A tryptophan on a loop, flanked by a helix bearing a tyrosine and a histidine, marks this site on the target, an ArsR family transcriptional regulator from Clostridium. The binder is an antibody Fv. All structures and outcomes here are computed predictions, and none comes from an experiment.

Target: MRVNYEILNILYHMEAWSKIVAATQKEIIAALAGEKVIFTEKTIYLHLRELIRLGYVKYGIMKLNAKTYYVSAKGLEWMKEMEKKDF

Starting binder: VH: QVQLVQSGAEVKKPGSSVKVSCKASGGSFSGFPYSWVRQAPGQGLEWMGWILPENDLTNYAQKFQGRVIITADESSNTAYMELNSLKSEDTAVYYCAKSDVYYSGGVPVKLGAAMAIWGQGTMVTVSS VL: DIVLTQTPLSLPVSLGDQASISCRSSQSLLDRYGYNYLHWYLQKPGQSPKLLIYKASNRASGVPDRFSGSGSGTDFTLKISRVEAEDLGVYFCSQADLFKPTTFGAGTKLELK

Structure prediction before any mutation:
Amino acid sequence: MRVNYEILNILYHMEAWSKIVAATQKEIIAALAGEKVIFTEKTIYLHLRELIRLGYVKYGIMKLNAKTYYVSAKGLEWMKEMEKKDF
Amino acid sequence: QVQLVQSGAEVKKPGSSVKVSCKASGGSFSGFPYSWVRQAPGQGLEWMGWILPENDLTNYAQKFQGRVIITADESSNTAYMELNSLKSEDTAVYYCAKSDVYYSGGVPVKLGAAMAIWGQGTMVTVSS
Amino acid sequence: DIVLTQTPLSLPVSLGDQASISCRSSQSLLDRYGYNYLHWYLQKPGQSPKLLIYKASNRASGVPDRFSGSGSGTDFTLKISRVEAEDLGVYFCSQADLFKPTTFGAGTKLELK
């Protein structure tokens, strides 16, 4: 839950809102690190898979054989609801 | 380099509808939110709503909820704003505007939802 | 909705003056990463608005360095170090992100004395 929120929030902050502007896992990890949020590569991988399964994240256009990720409309709505719960 | 060109001025009767178009050229259409903002004569700016074209996700100002429909057509790189049940107080210039990304040394610069690029505006006059 | 209050509503100046415009938000615009989602626009007579400052303090592309933005949370300021004729017009602050409805301040008209 907390890792999922951080991934969704950093994708929003990266403005990864469509297939064309989607971010790779490496870019997500780097952006989180730039905001002083550190997770392992394995943790990010597992949570990205979960976010895809839930429909909160979608695959974008591949970059040099790397998958890319962007936040879906469903993911944005979930983030708004999580902010209301004062987590 | 990106340009937003809007449809021409319109004169409408109360109770009718208007649909303003906003065509993007010179850049990516679907990667950015598009907002519609209006300005009545001599007045300030009033945000109406936005769309993320690829996601077809919209958000509307509460004042316009139920009267405004914002859509996008990716095949023509055009966003649309339709305002229904027009009243004389809807007389205004209607702008489309989009966010963008800047680059500094190859690094993308995040603008938030700031409206970096604006169309020329479309005058809509509602009179009996 | 978030209310933005601009002061002053009219700011008469002479060319070469320093100008300062205030924008106060009814709610904090600061996110958890320390970014403030407040933006400034200039609308010259007969023109569409143009972005000047994004996220409180960052100049948009092509904006001269005599424009500076500052502030955090609820209180924000736009300063012009030496007003030039091309700076005359109406300045709007705006808050915008994808979560909350976007709002604008009422505007500040920068005009010659």

Numbering runs sequentially along each chain. Binder residues are marked VH or VL, and unmarked residues are the target's. Each candidate is built from, and compared with, the baseline: the best design so far.

## Candidate 1

VH N55Q lengthens a CDR-H2 asparagine that hydrogen-bonds to Trp17's backbone. VL F99L replaces a CDR-L3 ring lying against Tyr12, Met79 and Lys80. Does this improve on the starting design?

Prediction: Yes, an improvement, and the new baseline. VH Gln55 bonds to the backbones of Trp17, Val71 and Ala73, while VL Leu99 keeps Tyr12 and Lys80. The longer amide's reach probably helps, though neither mutation is tested alone.

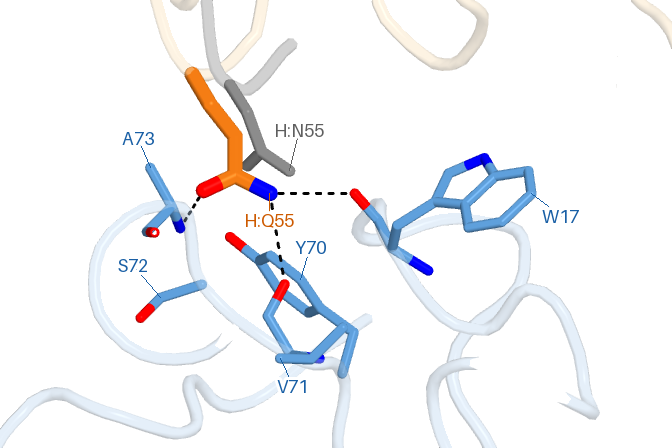
VH N55Q near Trp17, Val71 and Ala73, with the old side chain gray, the new one orange and target residues blue. The close-ups each come from a single predicted structure, whose polar contacts are dashed; the text follows the consensus of the predictions, so the two can differ.

## Candidate 2

VH L57N puts an amide where a CDR-H2 leucine rests on Ala73. How does binding change?

Prediction: It stays about the same, as does the baseline. Asparagine also touches Ala73, suggesting this contact need not be hydrophobic.

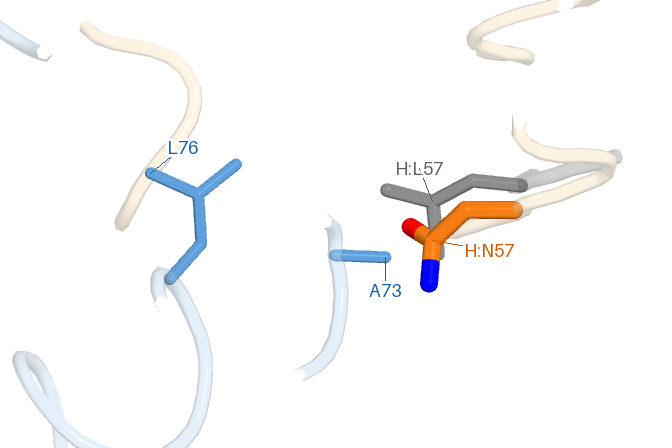
VH L57N beside Ala73 and Leu76.

## Candidate 3

VL L98S shrinks a CDR-L3 leucine touching Trp17. Where does this candidate rank?

Prediction: Level with the baseline, which stays. Serine contacts Tyr12 and Trp17. Neighbouring VL Leu99 leaves Lys80 but gains Trp17 and a backbone bond to Tyr12, perhaps compensating for the lost bulk.

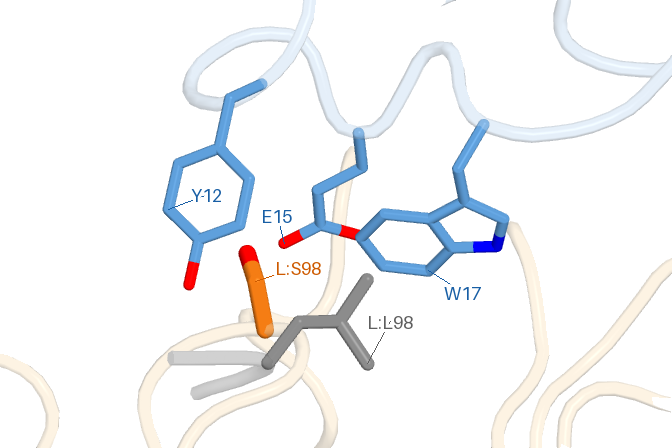
VL L98S near Tyr12 and Trp17, with the old binder overlaid on the new pose.

## Candidate 4

VL Y33W enlarges a CDR-L1 tyrosine that bonds to Asn9 and contacts Ile10, His13 and Glu35. VL L98N and VL L99V alter the leucines on Trp17 and on Tyr12 and Lys80, respectively. Is binding worse?

Prediction: Yes, worse, so the baseline holds. VL Trp33 keeps the Asn9 bond but trades Ile10 for Val37, and the other two keep their partners. The larger ring may fit the helix less well, but the three effects are inseparable.

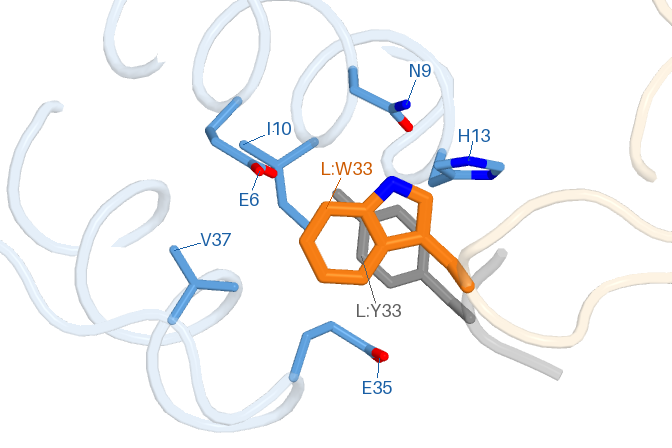
VL Y33W among Asn9, Ile10, His13, Glu35 and Val37.

## Candidate 5

VH L52F enlarges a CDR-H2 residue that grazes Trp17. VL L99Y puts a ring back beside Tyr12 and Lys80. Is this an improvement?

Prediction: No, it is on par and is not kept. VH Phe52 lies against Trp17 and Ser18, while VL Tyr99 loses Tyr12. Gain and loss may cancel.

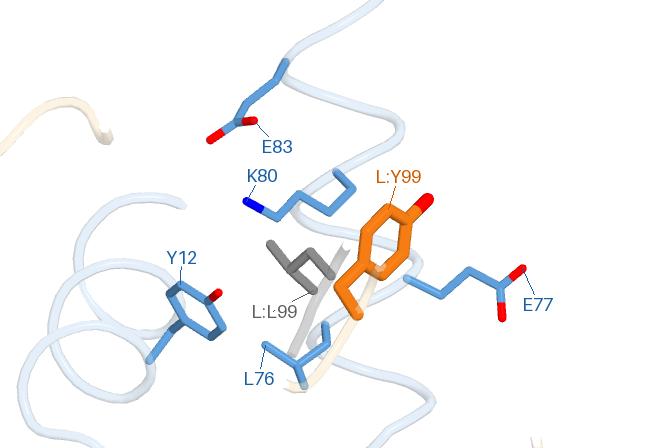
VL L99Y near Tyr12, Leu76 and Lys80.

## Candidate 6

VH F32E charges a CDR-H1 position resting on Ile20. VL Y33F removes the hydroxyl from the tyrosine bonded to Asn9. What happens to binding?

Prediction: It erodes, and both mutations are dropped. VH Glu32 leaves Ile20, only brushing Trp17 and Val21. VL Phe33 keeps its packing without the bond. Either loss could matter, and a carboxylate is a poor partner for isoleucine.

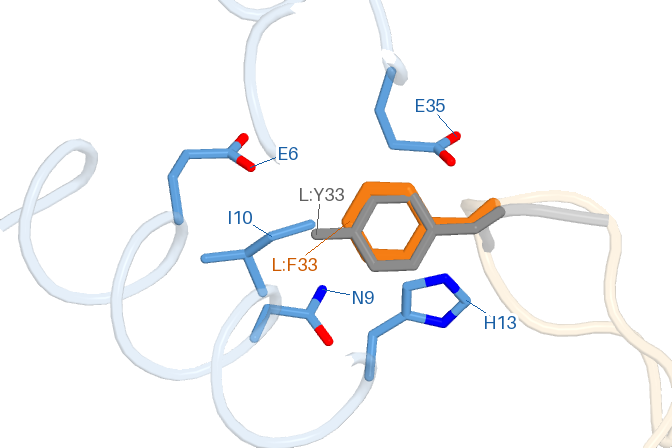
VL Y33F beside Asn9, Ile10, His13 and Glu35.

## Candidate 7

Three mutations fall in CDR-L1. VL R32Y replaces an arginine salt-bridged to Glu6, VL Y33L the tyrosine bonded to Asn9, and VL Y37L a tyrosine skimming Tyr12 and His13. How does this rank?

Prediction: Above the baseline, and all three carry forward. VL Tyr32 covers Ile10, His13 and Glu35, VL Leu33 meets His13, Met14 and Glu35, and VL Leu37 makes no lasting contact. Elsewhere, VH Lys110 gains a bond to Val21's backbone and VL Asp97 one to Tyr12. This rearrangement apparently outweighs losing the Glu6 and Asn9 interactions.

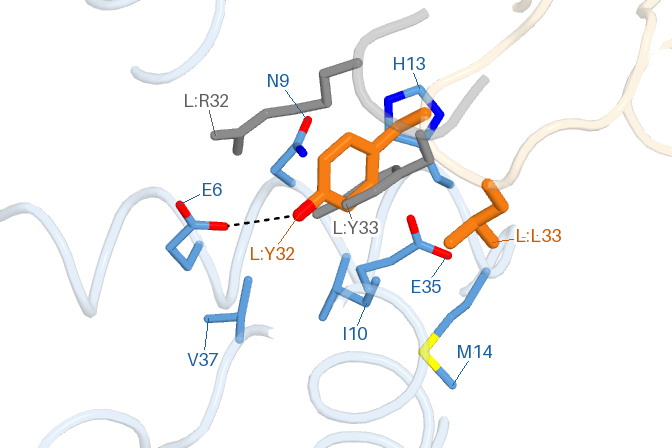
VL R32Y and VL Y33L near Ile10, His13, Met14 and Glu35.

## Candidate 8

VH K110Q neutralizes the CDR-H3 lysine bonded to the Met14 and Val21 backbones. VL D31G removes a CDR-L1 side chain grazing His13, and VL L98D replaces a leucine on Tyr12 and Trp17. Does binding suffer?

Prediction: Yes, and the baseline stands. VH Gln110 bonds to the Met14 and Glu15 backbones, and VL Gly31 has no steady partner. VL Asp98 sits near Glu15, whose salt bridge with VL Lys55 disappears. Repulsion between the acids plausibly contributes.

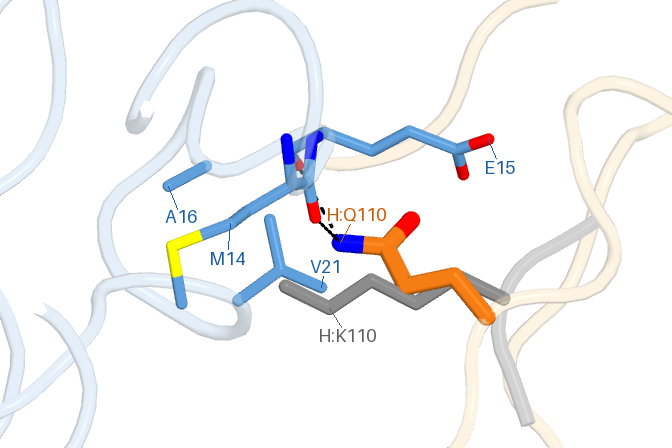
VH K110Q near Met14, Glu15 and Val21.

## Candidate 9

VH G31P and VH G112K replace glycines whose backbones bond to Ser18 and Glu15, respectively. VH K110L removes the amine bonded to Met14 and Val21. Is this better than the baseline?

Prediction: No, a step backward, and it is discarded. VH Pro31 adds Ile20, VH Leu110 still touches Val21, and VH Lys112 bonds to His13's backbone. However, the pose shifts and the Glu15 salt bridge breaks, perhaps because side chains crowd the former glycine positions.

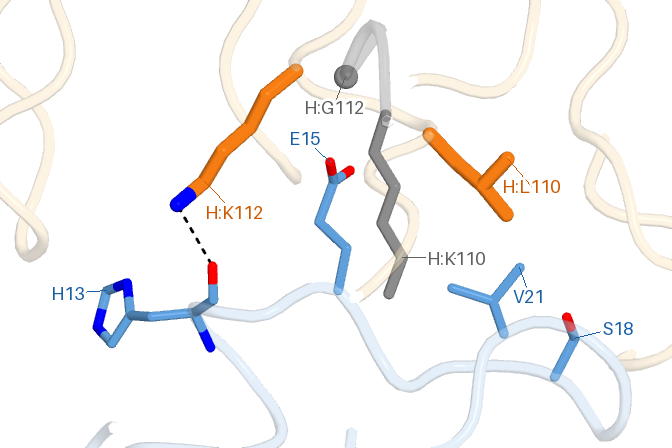
VH K110L and VH G112K near His13, Glu15 and Val21, with the old binder overlaid on the new pose.

## Candidate 10

VH L111Y enlarges a CDR-H3 leucine brushing Glu15, VL K55H replaces Glu15's salt-bridge partner in CDR-L2, and VL L98Y enlarges the leucine on Tyr12 and Trp17. How does binding respond?

Prediction: It erodes severely, leaving the baseline in place. The complex cannot be modelled with confidence, so contacts offer no explanation. Added bulk and lost charge are only suspects.

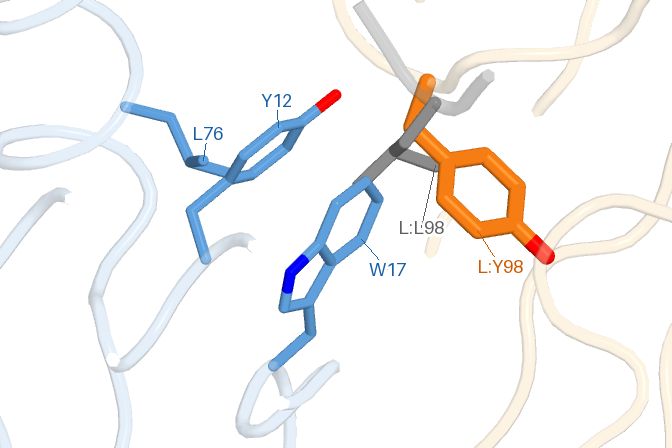
VL L98Y with Tyr12, Trp17 and Leu76.

## Candidate 11

VH S28K lengthens a CDR-H1 serine just reaching Ile20. VH E54G removes a CDR-H2 glutamate that lies against Ser18 and Lys19 and bonds to the latter's backbone. Where does this rank?

Prediction: Far below the baseline, which stays. VH Lys28 contacts Ile20, but VH Gly54 holds nothing steadily. Losing the glutamate's grip on the loop is the likelier cause, though it is not isolated.

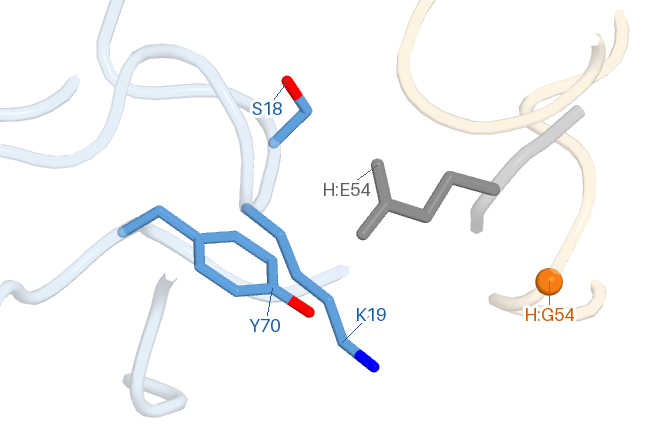
VH E54G beside Ser18, Lys19 and Tyr70.

## Candidate 12

VL Y32A removes the ring covering Ile10, His13 and Glu35. Is binding worse?

Prediction: No, it is comparable, and the baseline keeps its tyrosine. Alanine touches only His13, so the ring's packing seems to contribute little to candidate 7's gain.

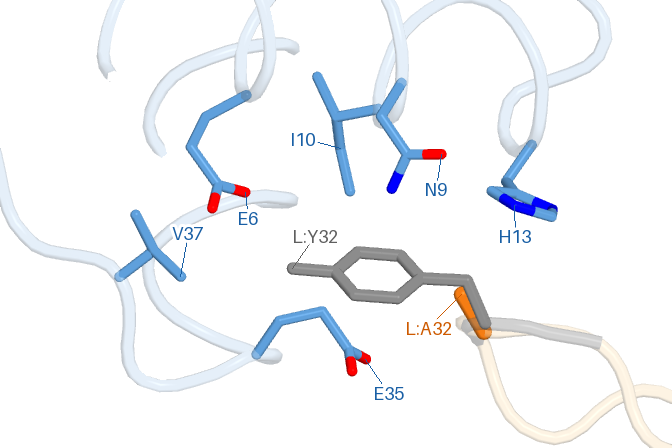
VL Y32A near Ile10, His13 and Glu35.

## Candidate 13

VL D31N turns the aspartate grazing His13 into an amide. Is this an improvement?

Prediction: Yes, and it becomes the baseline. VL Asn31 bonds to His13's backbone, while VL Leu33 gains Ile10 and VH Leu52 settles on Trp17. Unlike aspartate, asparagine can donate a hydrogen bond to a carbonyl, which probably explains the gain.

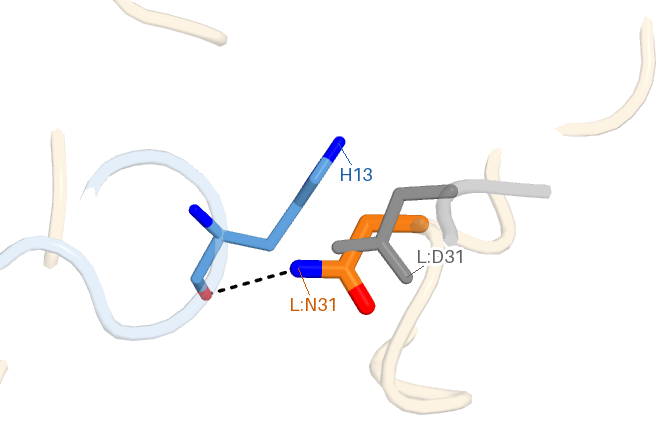
VL D31N beside His13.

## Candidate 14

VH K110F substitutes a ring for the lysine bonded to the Met14 and Val21 backbones. What does this do to binding?

Prediction: It leaves binding much as it is, and the lysine stays. Phenylalanine loses both bonds but contacts Glu15, Trp17 and Val21. Packing can apparently stand in for hydrogen bonding here.

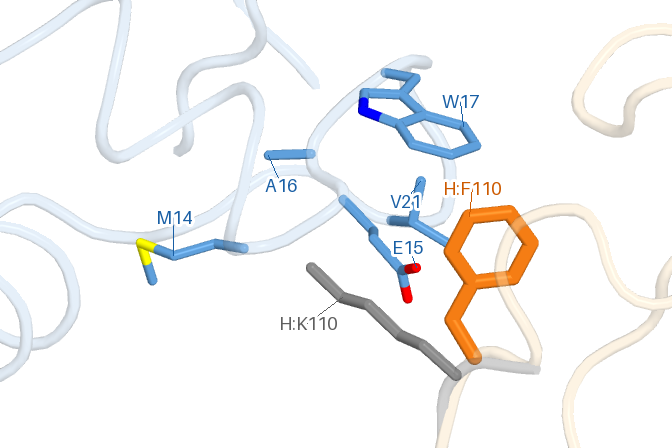
VH K110F among Glu15, Trp17 and Val21.

## Candidate 15

VH L57E places an acid against Ala73, and VH K110R swaps the base bonded to Met14 and Val21. VL L99I changes a leucine touching Tyr12, Leu76 and Lys80. How does this rank?

Prediction: Far below the baseline, so none is kept. Both VH positions retain their contacts, but VL Ile99 loses Leu76 and a backbone bond to Tyr12, and the pose shifts. Isoleucine's branching may fit poorly, yet these changes hardly explain so large a drop.

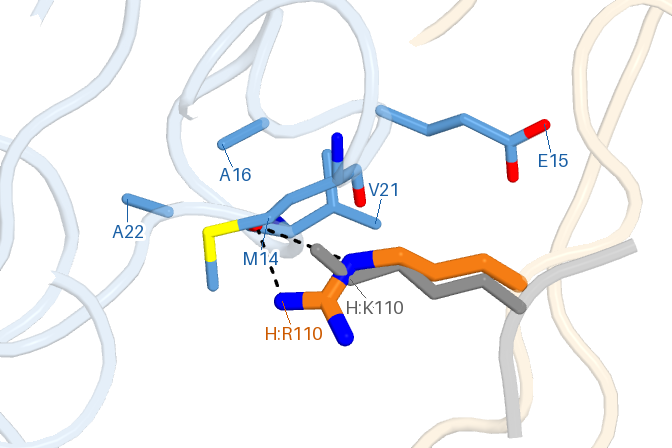
VH K110R near Met14, Glu15 and Val21.

## The best design

Candidate 13 is best overall, predicted to bind far better than the start, with a confidently modelled interface. It carries VH N55Q and VL D31N, R32Y, Y33L, Y37L and F99L.

Final binder: VH: QVQLVQSGAEVKKPGSSVKVSCKASGGSFSGFPYSWVRQAPGQGLEWMGWILPEQDLTNYAQKFQGRVIITADESSNTAYMELNSLKSEDTAVYYCAKSDVYYSGGVPVKLGAAMAIWGQGTMVTVSS VL: DIVLTQTPLSLPVSLGDQASISCRSSQSLLNYLGYNLLHWYLQKPGQSPKLLIYKASNRASGVPDRFSGSGSGTDFTLKISRVEAEDLGVYFCSQADLLKPTTFGAGTKLELK

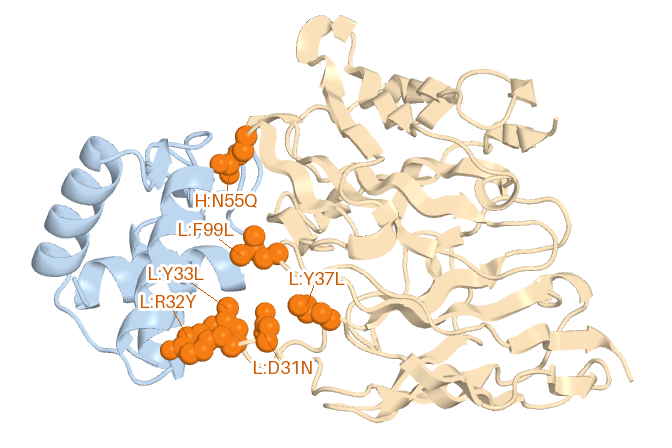
The final complex, with the target pale blue, the binder pale orange and mutated side chains as orange spheres.

## What this target wants

The predictions favor side chains that hydrogen-bond to the target's backbone: VL Asn31 at His13, VH Gln55 at Trp17, Val71 and Ala73, and VH Glu54 at Lys19. Only the first is supported by a single mutation.

Around these, they favor leucines at VL 33 and VL 99 against the helices, a hydrophobic VH 32 on Ile20, and VL Lys55 paired with Glu15. There is latitude elsewhere: VH 57 accepts asparagine, VH 110 phenylalanine, VL 32 alanine and VL 98 serine.

The warnings all come from combined mutations. The predictions disfavor stripping VH Glu54, placing an acid near Glu15 or Ile20, disturbing the Glu15 salt bridge, adding bulk at VH 111 or VH 112, and putting β-branched residues at VL 99.